# Side-chain swaps in an antibody against RNA polymerase subunit alpha

The surface covered by this antibody Fv combined helices bearing leucines and a histidine with loops bearing aromatic and polar side chains. It belonged to DNA-directed RNA polymerase subunit alpha from Planctomycetota, in a sequence that may represent a single domain.

Target: MPRIPLNSVDQQHDDLLAKLEMSTAEIGLTVRTTNCLEEKGIFTVRDLLNCTPADLLSISNFGEKTLDEVYSALEGVGFYRHTRQLARATAVAV

Starting antibody: VH: EVQLVESGAEVKKPGSSVKVSCKASGDNFKFYSISWVRQAPGQGLEWMGGIIPVIVKINYAQKFQGRVTITADESTSTAYMELSSLRSEDTAVYYCARSIDLFNYNGEGYYTMGVWGQGTTVTVSS VL: QSALTQPASVSGSLGQSVTISCTGSSSNIGYDGSVSWYQQHPGKAPNLMIYDTNRASGVSNRFSGSKSGNTASLTISGLQAEDEADYYCSSRGDDYRGVFGGGTKLTVL

The two are predicted to dock like this:
Amino acid sequence: MPRIPLNSVDQQHDDLLAKLEMSTAEIGLTVRTTNCLEEKGIFTVRDLLNCTPADLLSISNFGEKTLDEVYSALEGVGFYRHTRQLARATAVAV
Amino acid sequence: EVQLVESGAEVKKPGSSVKVSCKASGDNFKFYSISWVRQAPGQGLEWMGGIIPVIVKINYAQKFQGRVTITADESTSTAYMELSSLRSEDTAVYYCARSIDLFNYNGEGYYTMGVWGQGTTVTVSS
Amino acid sequence: QSALTQPASVSGSLGQSVTISCTGSSSNIGYDGSVSWYQQHPGKAPNLMIYDTNRASGVSNRFSGSKSGNTASLTISGLQAEDEADYYCSSRGDDYRGVFGGGTKLTVL
């Protein structure tokens, strides 16, 4: 039977699931941004990933700068919106 | 190495519904996206919608909103697409497709249709 | 009418290069930059060739993709008979809804 590192596979799944439950504050969003999101019932990474850019831009006092803040924070924990962001991250990371 | 196996061909009457299944082999089913794409005879590819099971995110093309329902069963690694109120113009081959990458990271492939089912022919005729 | 515009057909001779264009808008290609290319032979399911700047596994280095502004391009060098197929570009907009171009029939002369 081939040896498969169970901890590696289980840890990848556990890491992903844990990241989905992180709060908007835990990923480094400002208090202002977190308050805007929470007012609309958006509390976790999972909630954020279920919003479109249009959903987020519909929030009062939530413009393109705040949208960029949210996506930068999501990228910081490994959730890339689209490959344009990934191509940039790959070029930096080496 | 992953394979997507779709259910068999269907012949349907106008006004009825069809439900196509898509069973994925391999691990980590809930962490991939599944898309549904159709192709009418002699026509191009048309995206219908998709699902990301791990976050329960479902998106439908506006054209099909209200007629299409996409679901997934993680325990059987199977995605489903049901199209209701069938018309003759719904005659097409219906494909499922899985993303290349796991949802979490490396976003370059996670919305991309990397592995395709064999297609399910649905014929709508009276 | 597709939101992504491709030429209906292109042709090239064996051993030559051909480029297939895919023009969208700031709401899809220009928005997130994610463009994929699919090859489809008659009677077969589509096959992923290019996603952004990457070739899918097993795809020849004769295939390459590029993007500038709202236009993506698929270039096939060293044309071979088996490259004769339909080619589709695909992108996603800011609402994560996918879209396909209308397709391009490549004829190898």

Every structure and outcome here was computed, and no affinity was measured. Antibody residues carry H: for the heavy chain or L: for the light chain, numbered sequentially along each, while target residues have no prefix. Each mutant was built on and compared with the template, the best design up to that point.

In the starting model, H:Phe31 lay against His13, Leu16 and Leu17, H:Ile55 against Leu20, Arg46 and Leu49, and H:Phe103 against Leu49 and Phe79. The light chain met the loops around Thr52 and Arg81.

## H: asparagine 104 to glycine

Swapping asparagine 104 to glycine in CDR-H3 left computed binding about level, and the template stayed. H:Asn104 had rested on Phe79, whereas glycine only grazed Leu16, Gly78 and Phe79. That packing apparently contributed little.

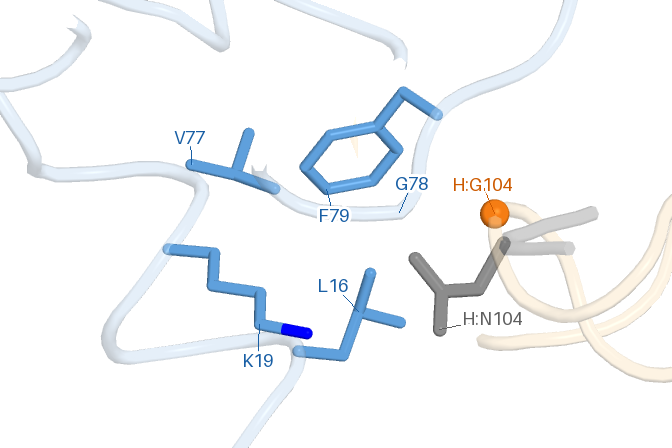
H: asparagine 104 to glycine, with the old side chain gray, the new residue orange and target residues, including Leu16, Gly78 and Phe79, blue. Throughout, dashed lines are the polar contacts of just the one model drawn; the description keeps to bonds found in a majority of the models.

## H: leucine 102 to glutamate

With leucine 102 to glutamate in CDR-H3, computed binding went up sharply. H:Leu102 had lacked a steady partner, but glutamate hydrogen-bonded to His13. The pose shifted, bringing H:Phe103 onto Leu16 and taking H:Ile55 off Arg46. A carboxylate can accept a hydrogen bond from a histidine ring, which plausibly explained much of the gain. This mutant became the template.

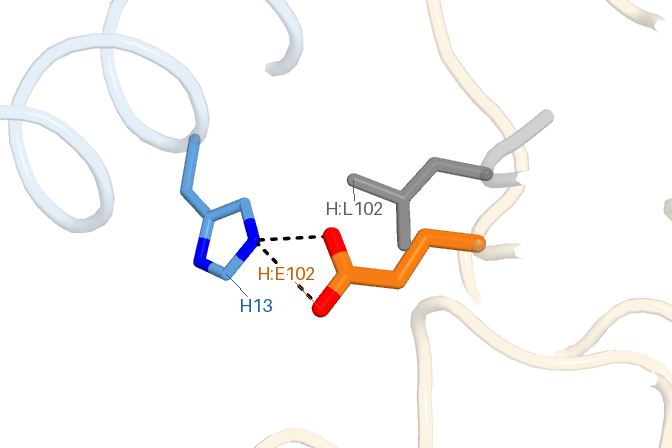
H: leucine 102 to glutamate, beside His13.

## H: glutamate 102 to tyrosine

The swap of glutamate 102 to tyrosine ranked worse. Tyrosine leaned on His13 and hydrogen-bonded to Gln12 instead. In the altered pose, H:Asn28 bonded to His13 and H:Ile55 regained Arg46, but these additions seemingly could not replace the pairing of carboxylate and histidine. Glutamate was kept.

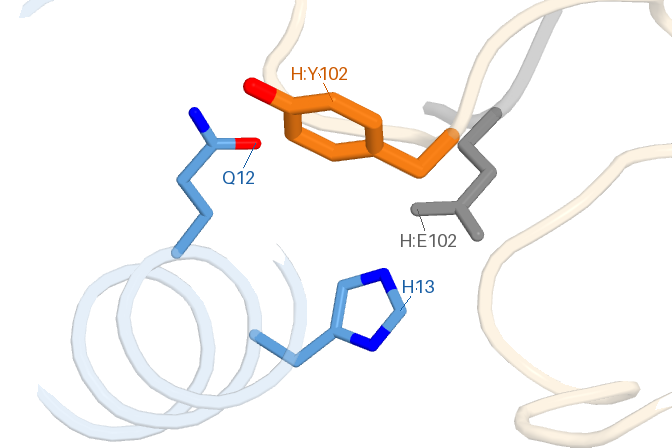
H: glutamate 102 to tyrosine, with Gln12 and His13.

## L: tyrosine 96 to phenylalanine

Changing tyrosine 96 to phenylalanine in CDR-L3 made little difference to the ranking. Without its hydroxyl, the ring exchanged Thr52 for His82 as the antibody resettled. The two arrangements may have been of similar worth, and tyrosine remained.

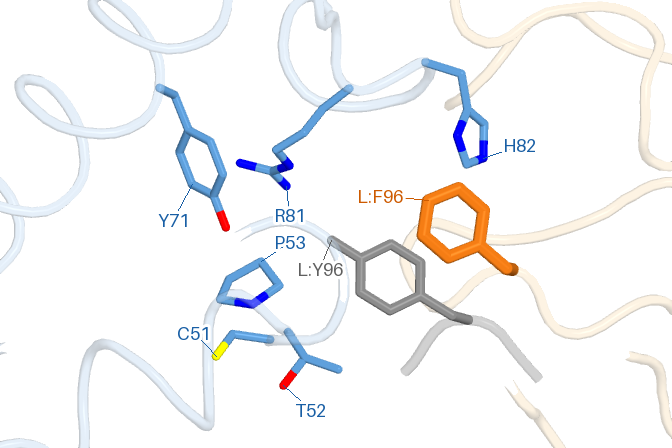
L: tyrosine 96 to phenylalanine, near Thr52, Pro53 and His82.

## L: glycine 30 to tyrosine

The CDR-L1 mutant glycine 30 to tyrosine performed on a par with the template in silico and was set aside. Glycine had made no lasting contact, and even with a change of pose the large ring merely brushed Gln85, probably burying too little surface to matter.

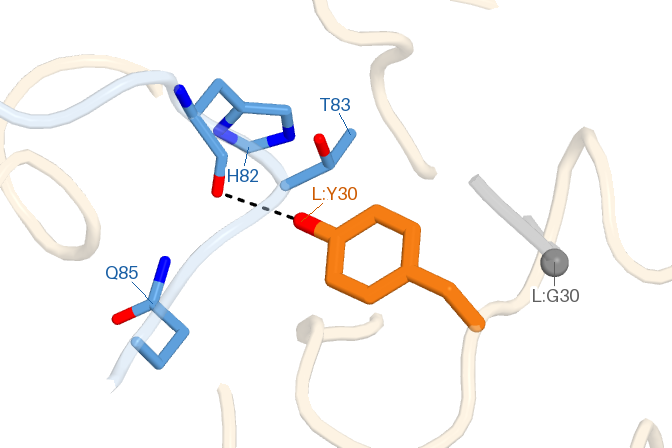
L: glycine 30 to tyrosine, with His82, Thr83 and Gln85.

## L: glycine 33 to aspartate

Computed binding held steady with glycine 33 to aspartate, also in CDR-L1. The pose moved, but neither residue engaged the target consistently, so the added charge had no stable partner there. The template kept glycine.

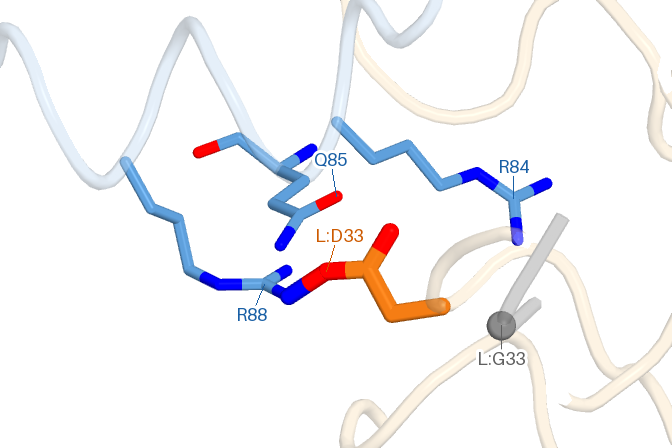
L: glycine 33 to aspartate, with Arg84, Gln85 and Arg88.

## H: isoleucine 55 to glutamate

Isoleucine 55 to glutamate, in CDR-H2, underperformed in silico and was dropped. Glutamate preserved the contact with Leu49 and the backbone hydrogen bond to Asn50 but lost Leu20, while H:Val56 settled against Arg46. A charged group is costly to strip of water, and it probably suited the space between two leucines less well than isoleucine's branched hydrocarbon.

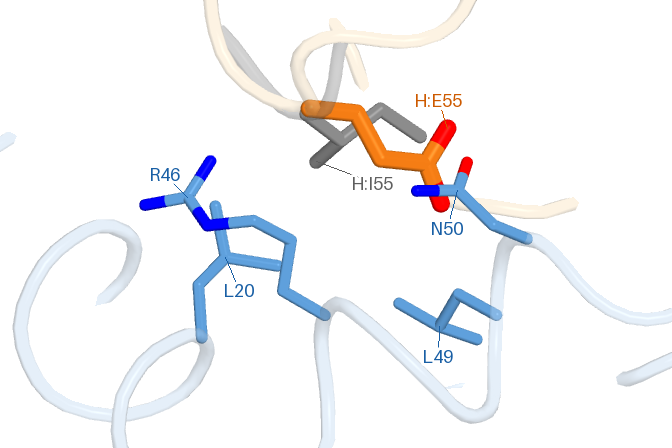
H: isoleucine 55 to glutamate, among Leu20, Arg46, Leu49 and Asn50.

## L: glycine 30 to asparagine

The swap of glycine 30 to asparagine ranked alongside the template and was not retained. Although the pose changed, the amide found no regular contact, just as glycine had found none. Together with the tyrosine mutant, this suggested a tolerant position at the rim of the interface.

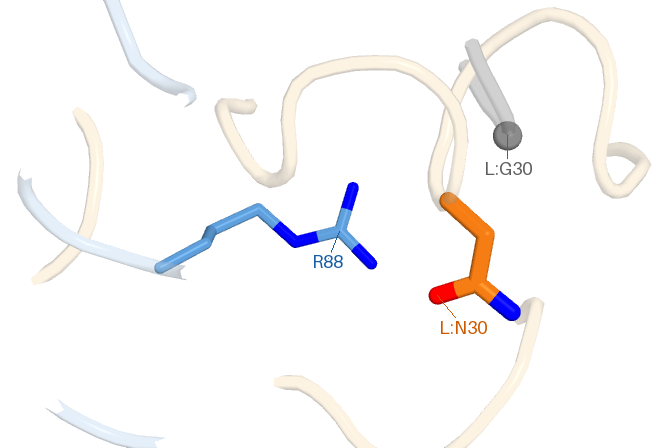
L: glycine 30 to asparagine, with Arg88.

## L: aspartate 95 to serine

After aspartate 95 to serine in CDR-L3, computed binding was essentially unchanged, so the template stood. L:Asp95 had only skimmed Thr52, and serine held no contact in the shifted pose. There was presumably little to lose.

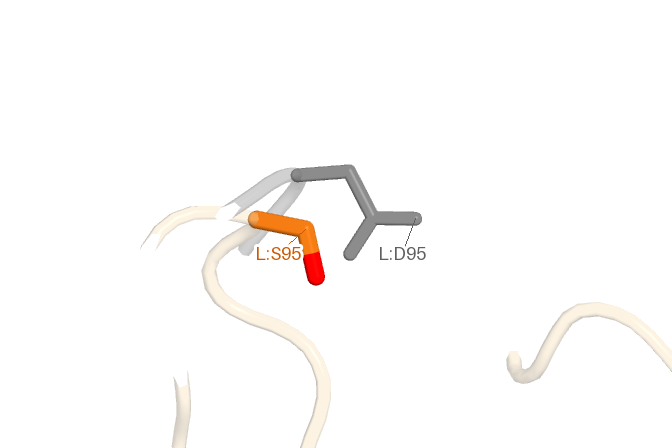
L: aspartate 95 to serine, with no target residue near enough to show.

## H: phenylalanine 31 to asparagine

Phenylalanine 31 to asparagine, in CDR-H1, sent computed binding steeply down and was discarded. In the template, the ring had lain against His13 and Leu16. The mutant could not be placed reliably on the target, so its contacts were unknown, but a small polar amide was probably a poor substitute for a broad nonpolar face.

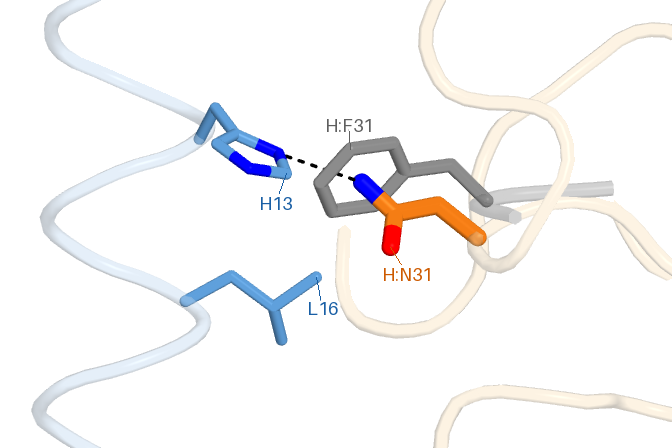
H: phenylalanine 31 to asparagine, with His13 and Leu16.

## H: phenylalanine 31 to leucine

The mutant carrying phenylalanine 31 to leucine ranked far worse. Leucine still met His13 but no longer reached Leu16, and the pose moved H:Ile55 onto Arg46. Hydrophobic character alone thus seemed insufficient, with the size or flatness of the ring also mattering. Phenylalanine stayed.

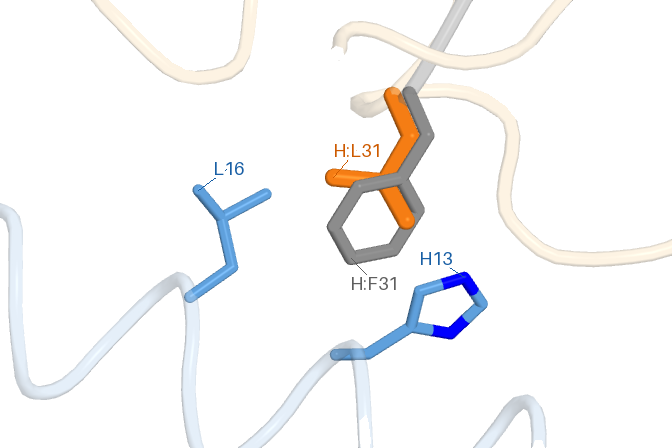
H: phenylalanine 31 to leucine, beside His13 and Leu16.

## H: lysine 57 to arginine

Lysine 57 to arginine, in CDR-H2, outperformed the template in silico. Both side chains hydrogen-bonded to the backbone of Leu49, and arginine gave up lysine's packing against Asn50. As the pose adjusted, L:Tyr96 gained a hydrogen bond to the backbone of Cys51.

Arginine keeps the positive charge but spreads its hydrogen-bond donors across a flat group with longer reach. That geometry may have let the antibody sit more favorably, though the local contacts alone did not explain the gain. The new template carried both H:Arg57 and H:Glu102.

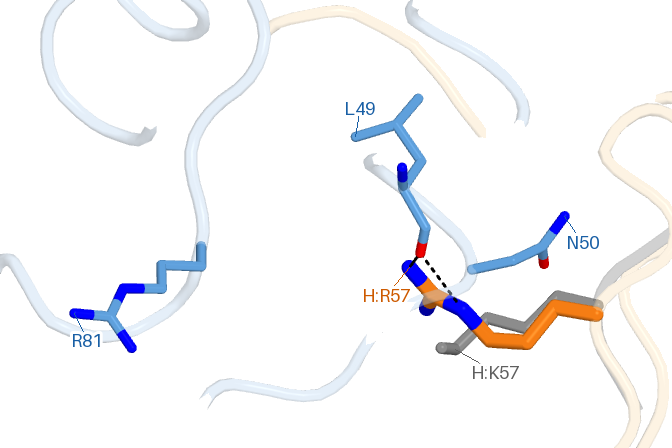
H: lysine 57 to arginine, with Leu49, Asn50 and Arg81.

## H: phenylalanine 31 to serine

With phenylalanine 31 to serine, computed binding went far down. The ring had spanned His13, Leu16 and Leu17 in this template, whereas serine scarcely reached His13. The losses spread to CDR-H3, where H:Phe103 left Leu16 and H:Tyr105 left Phe79. The ring, which was retained, therefore appeared to help position the neighboring loop as well.

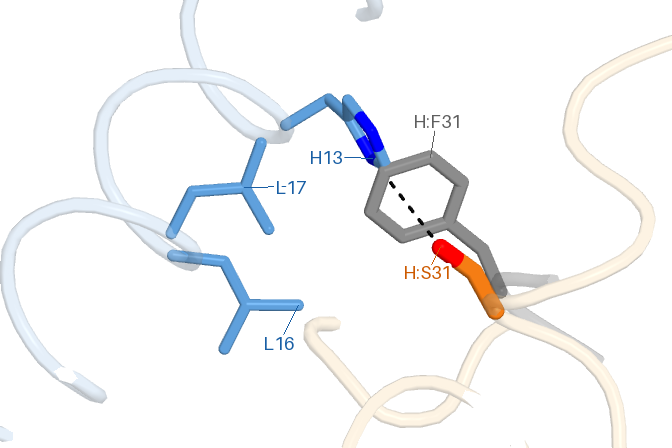
H: phenylalanine 31 to serine, with His13, Leu16 and Leu17.

## H: glutamate 108 to aspartate

Shortening glutamate 108 to aspartate in CDR-H3 left the ranking much as it was. A salt bridge with Arg88 gave way to packing against Arg84 and a hydrogen bond to its backbone, while L:Tyr96 moved up against Cys51. Gains and losses may have roughly canceled, and the template kept glutamate.

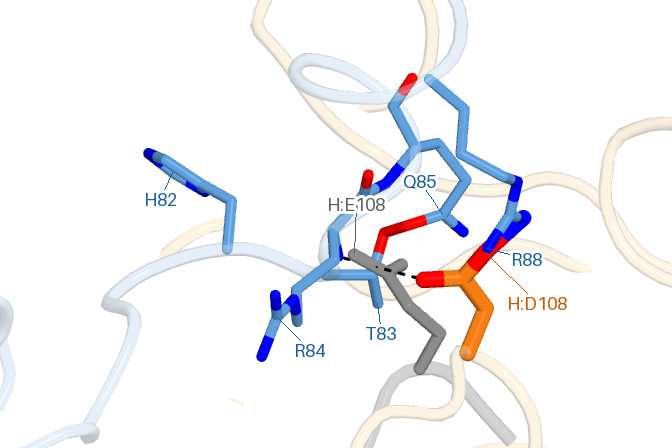
H: glutamate 108 to aspartate, with Arg84, Gln85 and Arg88.

## H: phenylalanine 31 to leucine, alongside H:Arg57

Repeated on the template containing H:Arg57, phenylalanine 31 to leucine underperformed heavily in silico and was rejected. Leucine kept His13 but lost Leu16 and Leu17, and the bond from L:Tyr96 to Cys51 disappeared. A similar result in two templates strengthened the inference that the His13 helix needed a broad side chain to cover it.

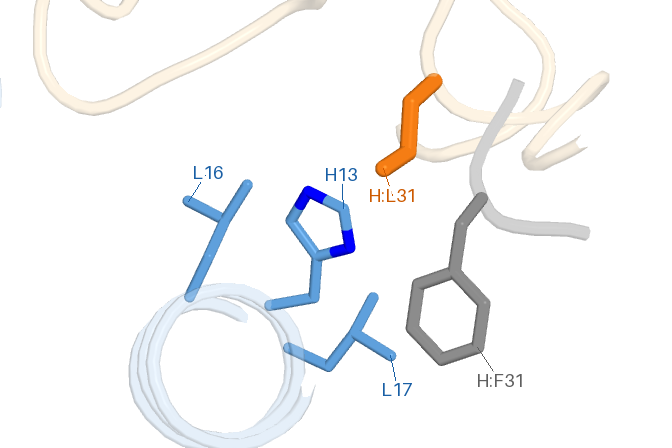
H: phenylalanine 31 to leucine, with His13, Leu16 and Leu17.

## H: valine 56 to glycine

The CDR-H2 swap of valine 56 to glycine ranked better and was carried forward. Both residues only grazed Asn50, and in the new pose H:Tyr105 left Gly78 and Phe79, so the contacts did not explain the improvement. Glycine allows backbone angles that valine resists, which may have eased the loop between H:Ile55 and H:Arg57.

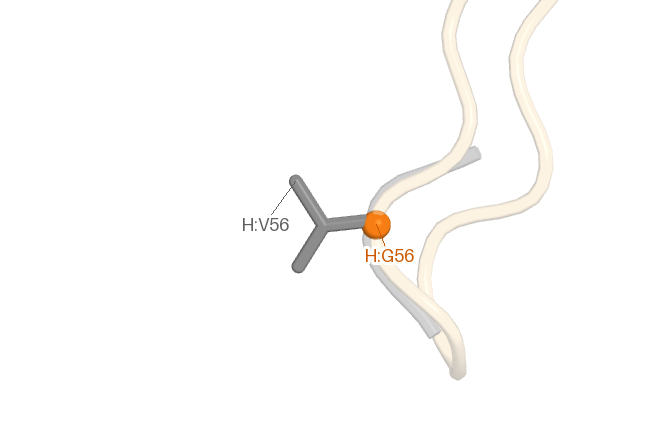
H: valine 56 to glycine, with no target residue close enough to appear.

## The final design and what the target favored

The best design combined three heavy-chain swaps, leucine 102 to glutamate, lysine 57 to arginine and valine 56 to glycine. It ranked far better than the start, with a confidently predicted interface.

Final antibody: VH: EVQLVESGAEVKKPGSSVKVSCKASGDNFKFYSISWVRQAPGQGLEWMGGIIPVIGRINYAQKFQGRVTITADESTSTAYMELSSLRSEDTAVYYCARSIDEFNYNGEGYYTMGVWGQGTTVTVSS VL: QSALTQPASVSGSLGQSVTISCTGSSSNIGYDGSVSWYQQHPGKAPNLMIYDTNRASGVSNRFSGSKSGNTASLTISGLQAEDEADYYCSSRGDDYRGVFGGGTKLTVL

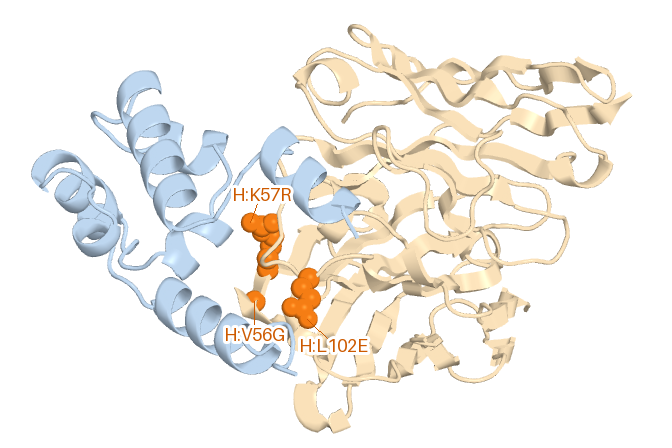
The final complex, with the target pale blue, the antibody pale orange and the swapped residues as orange spheres.

The predictions favored a nonpolar core supplied by the heavy chain: an aromatic ring at H:31 across His13, Leu16 and Leu17, and a branched hydrocarbon at H:55 against Leu20 and Leu49. H:Phe103, though never varied, joined that core by meeting Leu16, Leu49 and Phe79. Around it, they favored a carboxylate at H:102 for His13, arginine at H:57 for the Leu49 backbone and glycine at H:56.

The changes to avoid, by these predictions, were smaller side chains at H:31, glutamate at H:55, and leucine or tyrosine at H:102. The swaps tried at H:104, H:108 and in the light chain made little computed difference.